Interviewer: What is the target?

Designer: RcsB, a response regulator from Enterobacteriaceae, and our sequence may cover only part of it. The binder is a nanobody of 123 residues. All structures and binding outcomes here are computed predictions, and none is an experimental measurement.

Interviewer: The target sequence is MNNMNVIIADDHPIVLFGIRKSLEQIEWVNVVGEFEDSTALINNLPKLDAHVLITDLSMPGDKYGDS

The starting nanobody is QVQLVESGGGLVQAGGSLRLSCAASGRNSYFVAMGWFRQAPGKERESVAAIYSASGRTHYADSVKGRFTISRDNSKNTVYLQMNSLKPEDTAVYYCAAIRRITSSGLETYDYWGQGTQVTVSS

Folding the sequences together gives this model.
């Protein structure tokens, strides 16, 4: 049962690890992408069917640019 | 735990057809991509075909284009490989494989693999 596909992005790997570990506790959430930079995120976004993006505001491509 | 199970392999004469199936089961069995690989005796494992879940985009090895078709049943998390016009050089163990998530590492390796199913094409 897969209800929500999530992409996480942050230029700090330990933040990504923490977010992913927390989200994996939620049975209906799927982490489908995990990115440390905006270039990798943008290049792979067309391959993903994501409902939610969780990103660090300090990264290039803020919520207005990536959403 | 996630498990990939292949079926449909066997012995067939050149020019014949086979359809391989790969079912994904277990908790959190959503995959970004699924595909087929093959390995003949004494050769390196090679990509055959792949399909992305979100876009439905497909990719094929040049050696199988026009003869093989990958498809997916979204409701069952199952992929198929229709193999037509089979040749002796298609003889190999065929493996189903899947990608759960795409990461910044840029790894093109598939994280989950089935046990493989033998396809033998006689001349």
């Amino acid at each position: 049962m897969n209800n929500m596909n999530v992409i996480i992005a942050d230029d700090h790997p330990i933040v990504l690890f923490g977010i992913r570990k927390s989200l994996e506790q939620i049975e209906w959430v799927n982490v489908v992408g995990e990115f440390e930079d905006s270039t990798a995120l943008i290049n792979n976004l067309p391959k993903l069917d994501a409902h939610v993006l969780i990103t660090d505001l300090s990264m290039p491509g803020d919520k207005y640019g990536d959403s | 735990q996630v498990q990939l199970v292949e079926s449909g392999g066997g012995l067939v004469q050149a020019g014949g057809s086979l359809r391989l199936s790969c079912a994904a089961s277990g908790r959190n069995s959503y995959f970004v991509a699924m595909g087929w690989f093959r390995q003949a005796p004494g050769k390196e494992r090679e990509s055959v075909a792949a399909i992305y879940s979100a876009s439905g985009r497909t990719h094929y090895a040049d050696s199988v284009k026009g003869r093989f078709t990958i498809s997916r049943d979204n409701s069952k998390n199952t992929v198929y490989l229709q193999m037509n016009s089979l040749k002796p050089e298609d003889t190999a163990v065929y493996y189903c494989a899947a990608i759960r998530r795409i990461t910044s590492s840029g790894l093109e390796t598939y994280d989950y693999w089935g046990q493989g199913t033998q396809v033998t094409v006689s001349s």

Where do they meet?

Designer: Around the target's strand residues Val31, Glu34 and Phe35, with Val32 and Leu48 in loops and Arg20, Glu24 and Lys47 in helices. Numbering runs sequentially along each chain, without an antibody scheme.

In the binder's CDR3, Ile102 and Ser104 form backbone hydrogen bonds along the target's Val32 to Glu36 stretch, and Arg101 pairs with target Glu24. In CDR1, Arg27 pairs with target Glu27, while Tyr30 and the binder's own Val32 rest against target Val32. CDR2 contributes Tyr52 against target Lys47, and Ala54 against target Leu48 and Asp49.

Interviewer: With that as the baseline, what do Gly106Ser, Leu107Gly and Tyr110Phe do in CDR3?

Designer: They give a better predicted binder, which becomes the baseline. None of these positions holds a steady target contact before or after. Elsewhere, binder Asn28 gains a hydrogen bond to the target's Glu27 backbone, and binder Glu108 settles against target Lys47. The loop may be rearranging, but no single edit can take the credit.

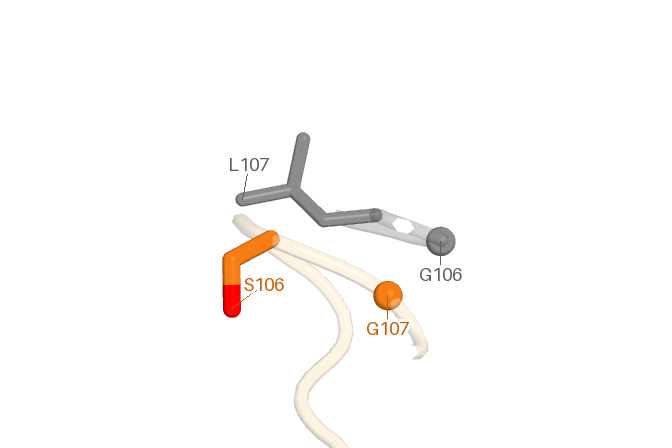
Leu107Gly and Gly106Ser, with old side chains in gray and new ones in orange; target residues, blue in these close-ups, are too distant to appear here. Throughout, dashed lines are the polar contacts of just the one model drawn; only those that persist from model to model count as bonds in the text.

Interviewer: What about Tyr30Phe and Val32Leu in CDR1?

Designer: That design is a poorer predicted binder. Phe30 still meets target Asn5, Asn30 and Val32, and Leu32 still meets target Val32 and Leu48. However, binder Asn28 lets go of target Glu27, and Ala54 of target Leu48. The lost hydroxyl or the bulkier leucine may shift the fit.

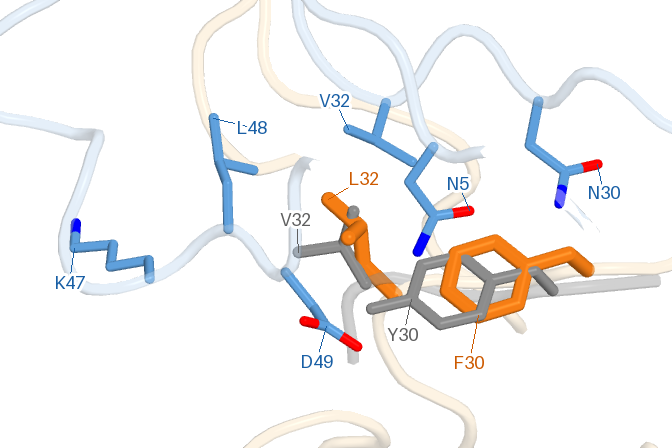
Tyr30Phe and Val32Leu beside target Asn5, Asn30, Val32 and Leu48.

Interviewer: And Ile102Arg with Glu108Gln, both in CDR3?

Designer: A far poorer predicted binder, with no reliable placement on the target. Ile102 normally nestles among target Phe35, Asn44, Lys47 and Leu48, a partly greasy patch that probably suits a long, charged arginine badly. Glutamine also removes the charge behind Glu108's salt bridge to target Lys47. Either could be responsible.

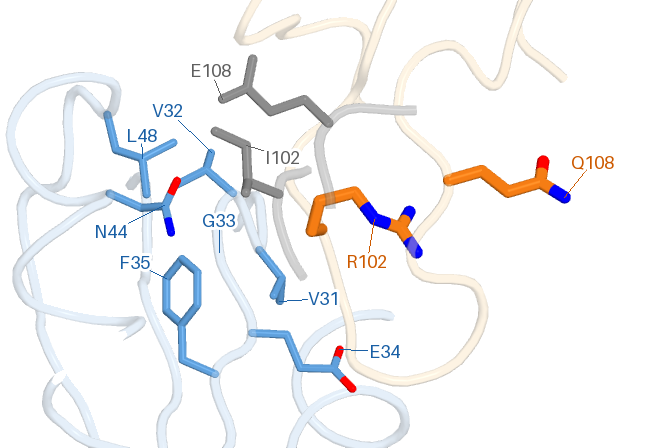
Ile102Arg and Glu108Gln laid onto the baseline pose, near target Val32, Phe35, Asn44 and Leu48.

Interviewer: How do Ala54Met and Ser104Arg fare?

Designer: They make a much poorer predicted binder, and its position is uncertain. Both replace small residues lying close to the target, Ala54 against Leu48 and Asp49, and Ser104 against Phe35 and Glu36. Crowding is a plausible cause at either spot.

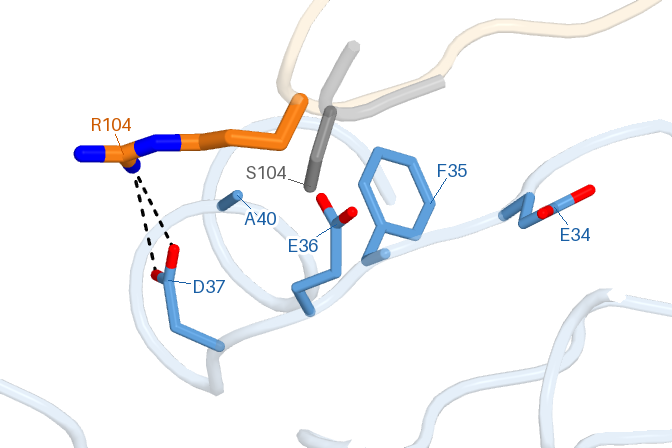
Ser104Arg beside target Glu34, Phe35 and Glu36.

Interviewer: Suppose we pair Tyr30Arg with Glu108Thr.

Designer: The result is a far poorer predicted binder without a dependable pose. Arginine replaces the ring lying across target Asn5, Asn30 and Val32, while threonine cannot form a salt bridge with target Lys47. The two effects can't be separated.

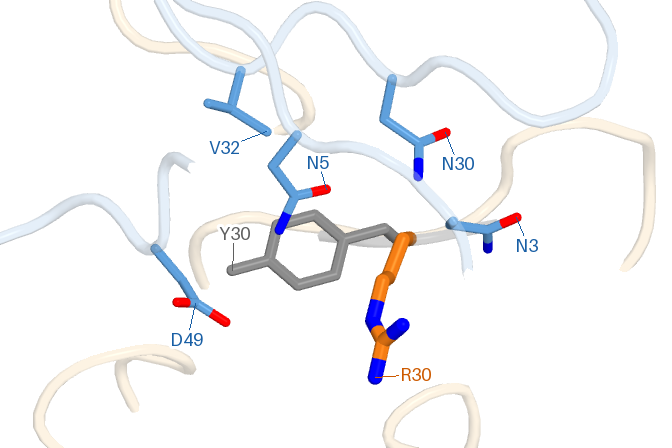
Tyr30Arg near target Asn5, Asn30 and Val32.

Interviewer: What happens with Arg27Asp and Arg100Asn?

Designer: We get a poorer predicted binder. Arg27's salt bridge to target Glu27 disappears, and aspartate, sharing that residue's negative charge, finds no steady partner. Position 100 in CDR3 only grazes the target either way. Binder Asn28 also loses target Glu27, and Arg101 loses its packing against target Val31. The charge reversal is the likelier cause, though it isn't isolated.

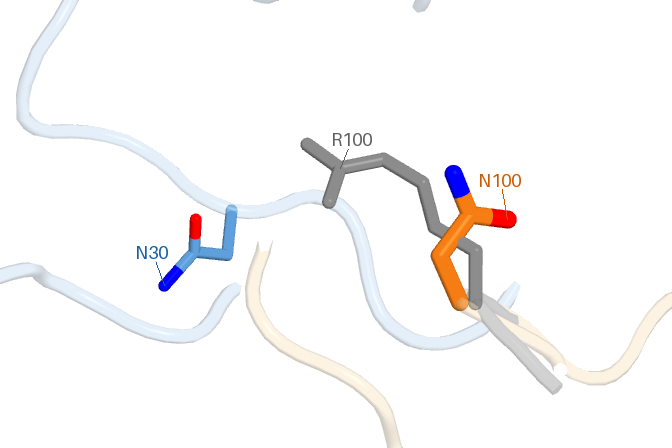
Arg100Asn near target Asn30.

Interviewer: And Arg27Leu, Arg100Tyr and Ser104Asp together?

Designer: That is a much poorer predicted binder, with no trustworthy arrangement to inspect. Leucine cannot keep the salt bridge to target Glu27, tyrosine puts a ring where arginine only brushed the surface, and aspartate brings negative charge toward target Glu34 and Glu36. Any of these might contribute.

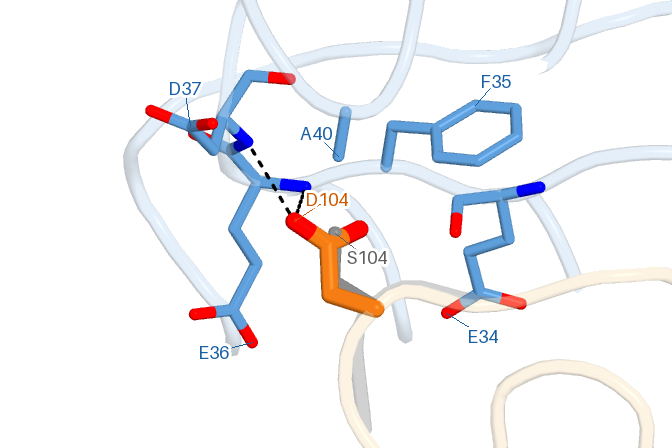
Ser104Asp beside target Glu34, Phe35 and Glu36.

Interviewer: What does Glu108Lys do alone?

Designer: It makes a far poorer predicted binder. The lysine still touches target Lys47, but a salt bridge has become a meeting of like charges. Binder Asn28 also loses its hydrogen bond to target Glu27. Since this is a lone edit, it is good evidence that charge matters at 108.

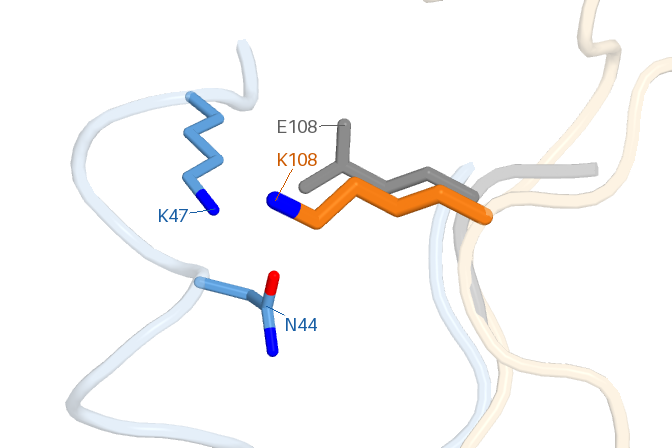
Glu108Lys near target Asn44 and Lys47.

Interviewer: How about Tyr30Leu with Glu108Asp?

Designer: This pair is a poorer predicted binder. The shorter aspartate keeps the salt bridge to target Lys47 but no longer packs against it. Leu30 just skims target Asn5, giving up the ring's contacts with target Asn30 and Val32, and binder Asn28 leaves target Glu27. Both edits seem to thin the interface.

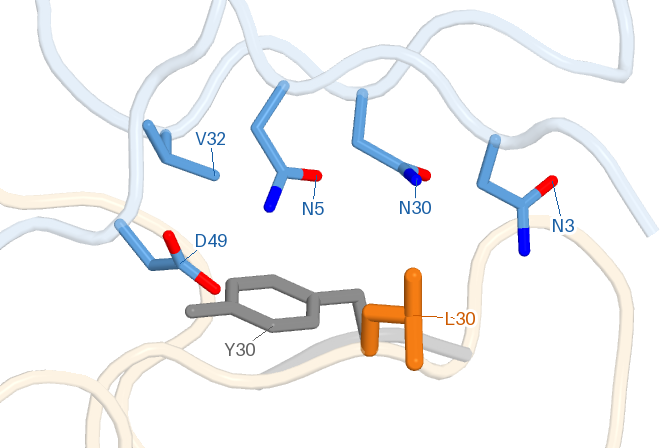
Tyr30Leu near target Asn5, Asn30 and Val32.

Interviewer: Where do Asn28Lys and Ser104Leu leave us?

Designer: With a much poorer predicted binder. Lys28 trades asparagine's hydrogen bond to target Glu27 for bonds to the backbone of target Ile26 and Val29. Leu104 keeps the backbone pairing with target Glu34, but loses serine's contact with Phe35 and its hydrogen bond to the Glu36 backbone. Binder Tyr52 also leaves target Lys47. I suspect the leucine, which lacks a hydroxyl, though the pair can't prove it.

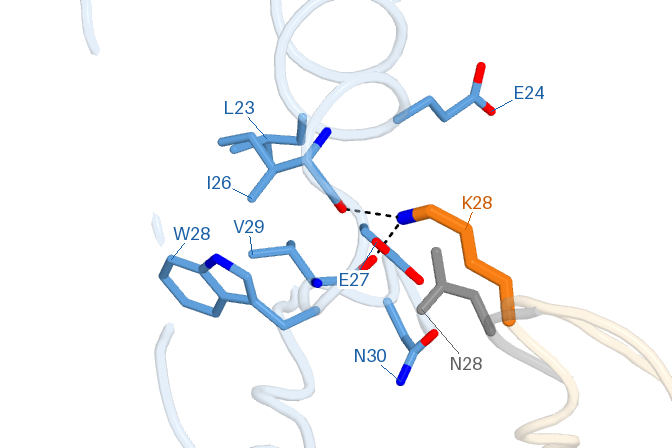
Asn28Lys beside target Ile26, Glu27 and Val29.

Interviewer: What of Thr103Phe in CDR3?

Designer: On its own it gives a far poorer predicted binder. Both side chains lie against target Glu34, and the only contact lost is between binder Ser104 and target Glu36. A big ring may disturb this closely paired stretch, but the contacts don't explain so large a drop.

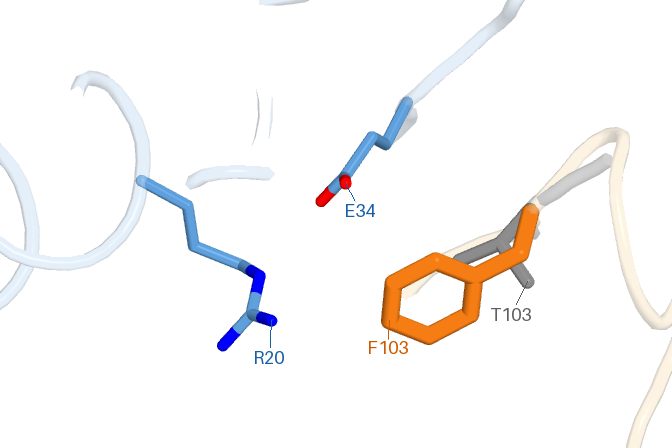
Thr103Phe near target Arg20 and Glu34.

Interviewer: And Tyr30Asn?

Designer: It is a poorer predicted binder. Asparagine hydrogen bonds to target Asn5 but gives up tyrosine's packing there and on target Asn30 and Val32. Binder Asn28 loses target Glu27 too. A small polar group apparently cannot replace the broad ring.

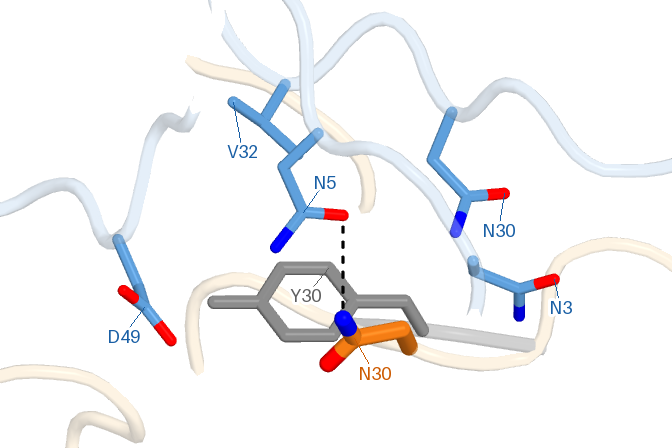
Tyr30Asn near target Asn5, Asn30 and Val32.

Interviewer: What comes of Ile102Thr with Glu108Phe?

Designer: A far poorer predicted binder, whose docking is unresolved. Threonine offers less hydrophobic surface to target Phe35 and Leu48 than isoleucine, and phenylalanine has no charge for target Lys47. Both losses could matter.

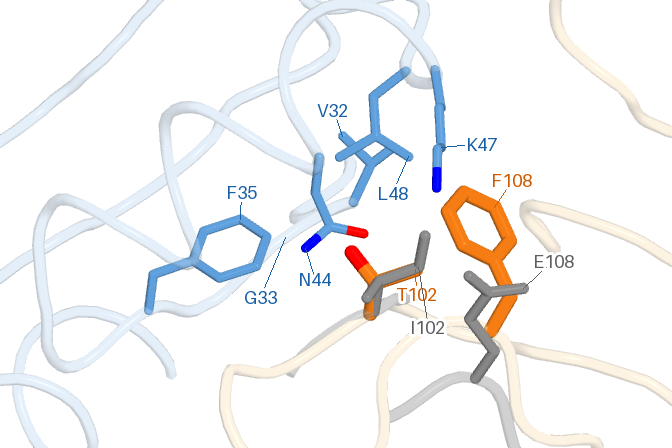
Ile102Thr and Glu108Phe with target Phe35, Asn44, Lys47 and Leu48.

Interviewer: And Ile102Val with Thr103Leu?

Designer: These too yield a much poorer predicted binder. Valine retains the backbone bonds and touches target Phe35 and Leu48, but no longer reaches Asn44 or Lys47. Leu103 stays against target Glu34, which binder Arg101 now touches as well, while binder Asn28 and Tyr52 lose their hold on target Glu27 and Lys47. An underfilled patch at 102 or extra bulk at 103 could explain it.

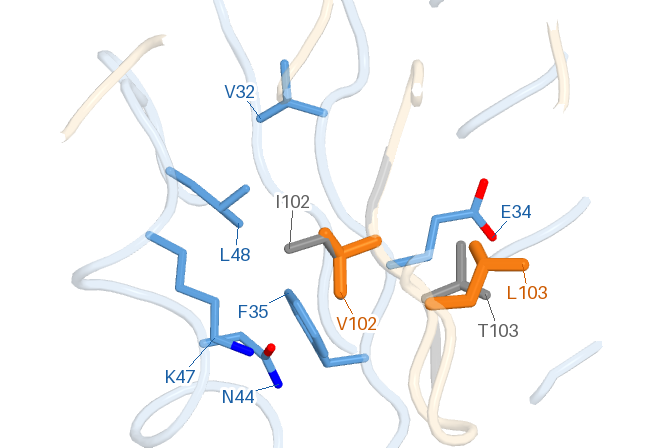
Ile102Val and Thr103Leu with target Glu34, Phe35, Lys47 and Leu48.

Interviewer: What about Val32Leu combined with Ile102Tyr?

Designer: The design is a far poorer predicted binder and has no convincing pose. Both original residues touch target Leu48, so enlarging them together may overcrowd that area.

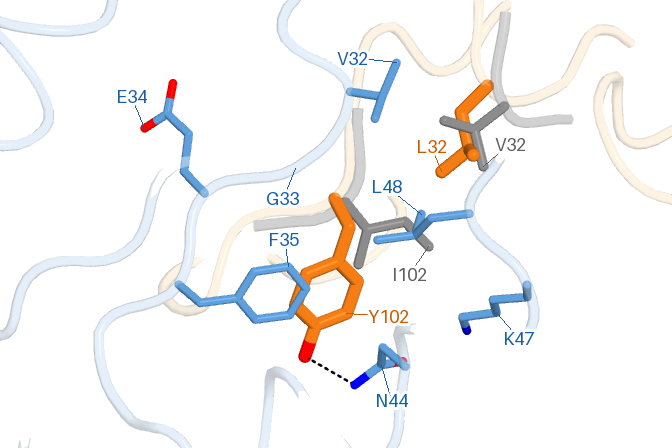
Ile102Tyr and Val32Leu near target Val32, Phe35 and Leu48.

Interviewer: What does Ala33Arg do in CDR1?

Designer: It produces a better predicted binder and is carried into the baseline. Neither residue makes steady contact with the target. Binder Asn28 actually loses its hydrogen bond and packing with target Glu27, and Glu108 its packing against target Lys47. The contacts don't account for the gain, which might come from loop shape or overall charge.

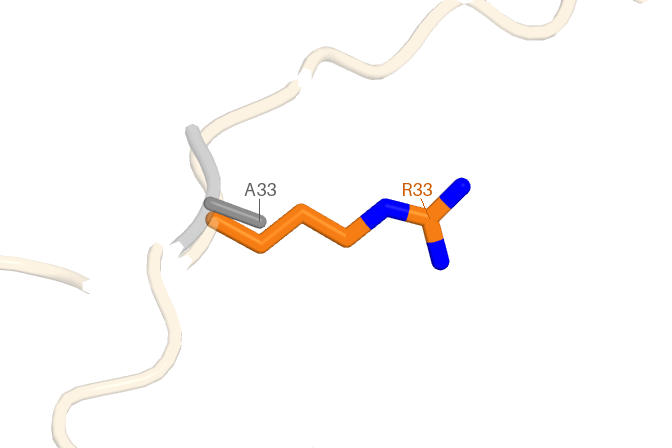
Ala33Arg, with no target residue near enough to be drawn.

Interviewer: And Asn28Arg with Met34Arg, also in CDR1?

Designer: Together they make a better predicted binder, and both are kept. Asn28 by now only brushes target Glu27, whereas Arg28 hydrogen bonds to the backbone of target Glu24, Ile26 and Val29 and lies against Glu24. Carbonyls at a helix end generally suit arginine's hydrogen bond donors. Binder position 34 has no steady contact in either form, so Arg28 is the likelier contributor, although it isn't tested alone.

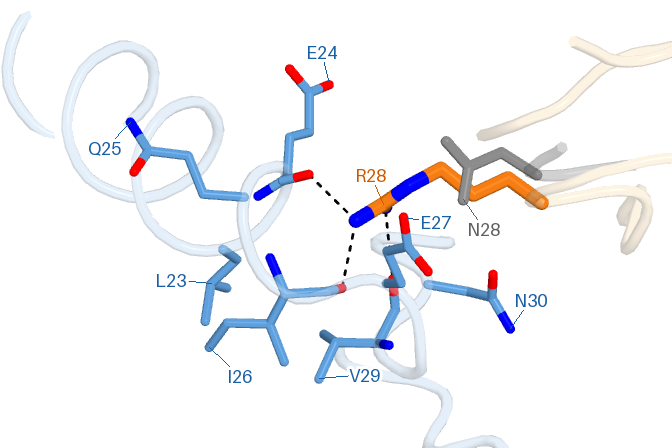
Asn28Arg beside target Glu24, Ile26, Glu27 and Val29.

Interviewer: Which design is best overall?

Designer: That last one, a far better predicted binder than the start, with a confidently modelled interface. It carries Asn28Arg, Ala33Arg, Met34Arg, Gly106Ser, Leu107Gly and Tyr110Phe.

Its sequence is QVQLVESGGGLVQAGGSLRLSCAASGRRSYFVRRGWFRQAPGKERESVAAIYSASGRTHYADSVKGRFTISRDNSKNTVYLQMNSLKPEDTAVYYCAAIRRITSSSGETFDYWGQGTQVTVSS

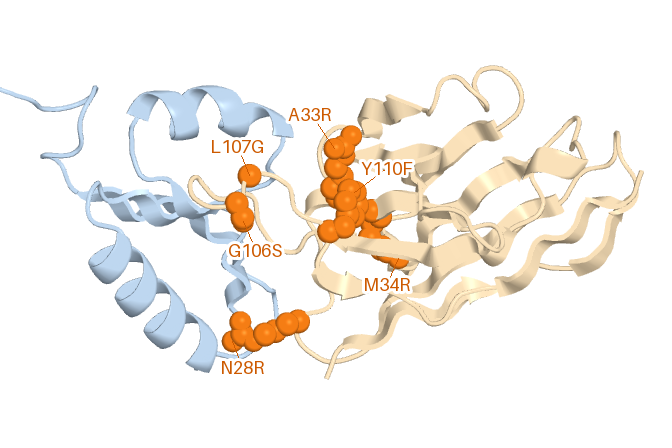
The final complex, with the target in pale blue, the binder in pale orange and side chains that differ from the start as orange spheres.

Interviewer: So what does this target want from a binder?

Designer: The predictions favor a CDR3 whose backbone pairs with target Val32 and Glu34. It has isoleucine at 102 against target Phe35 and Leu48, and small hydroxyl-bearing residues at 103 and 104. They favor complementary charges around that core, with binder Glu108 facing target Lys47, and Arg27 and Arg101 facing target Glu27 and Glu24. Binder Arg28 reaches the nearby target backbone, and Tyr30 lies across target Asn5 and Val32.

They disfavor lysine at binder position 108, a bulky ring at 103 and a small polar residue at 30. Designs that replace Ile102, remove Arg27's charge or enlarge binder Val32, Ala54 or Ser104 are also poorer predicted binders, though that evidence comes from combined edits. The predicted gains come from leaving the core intact and changing the loop positions around it.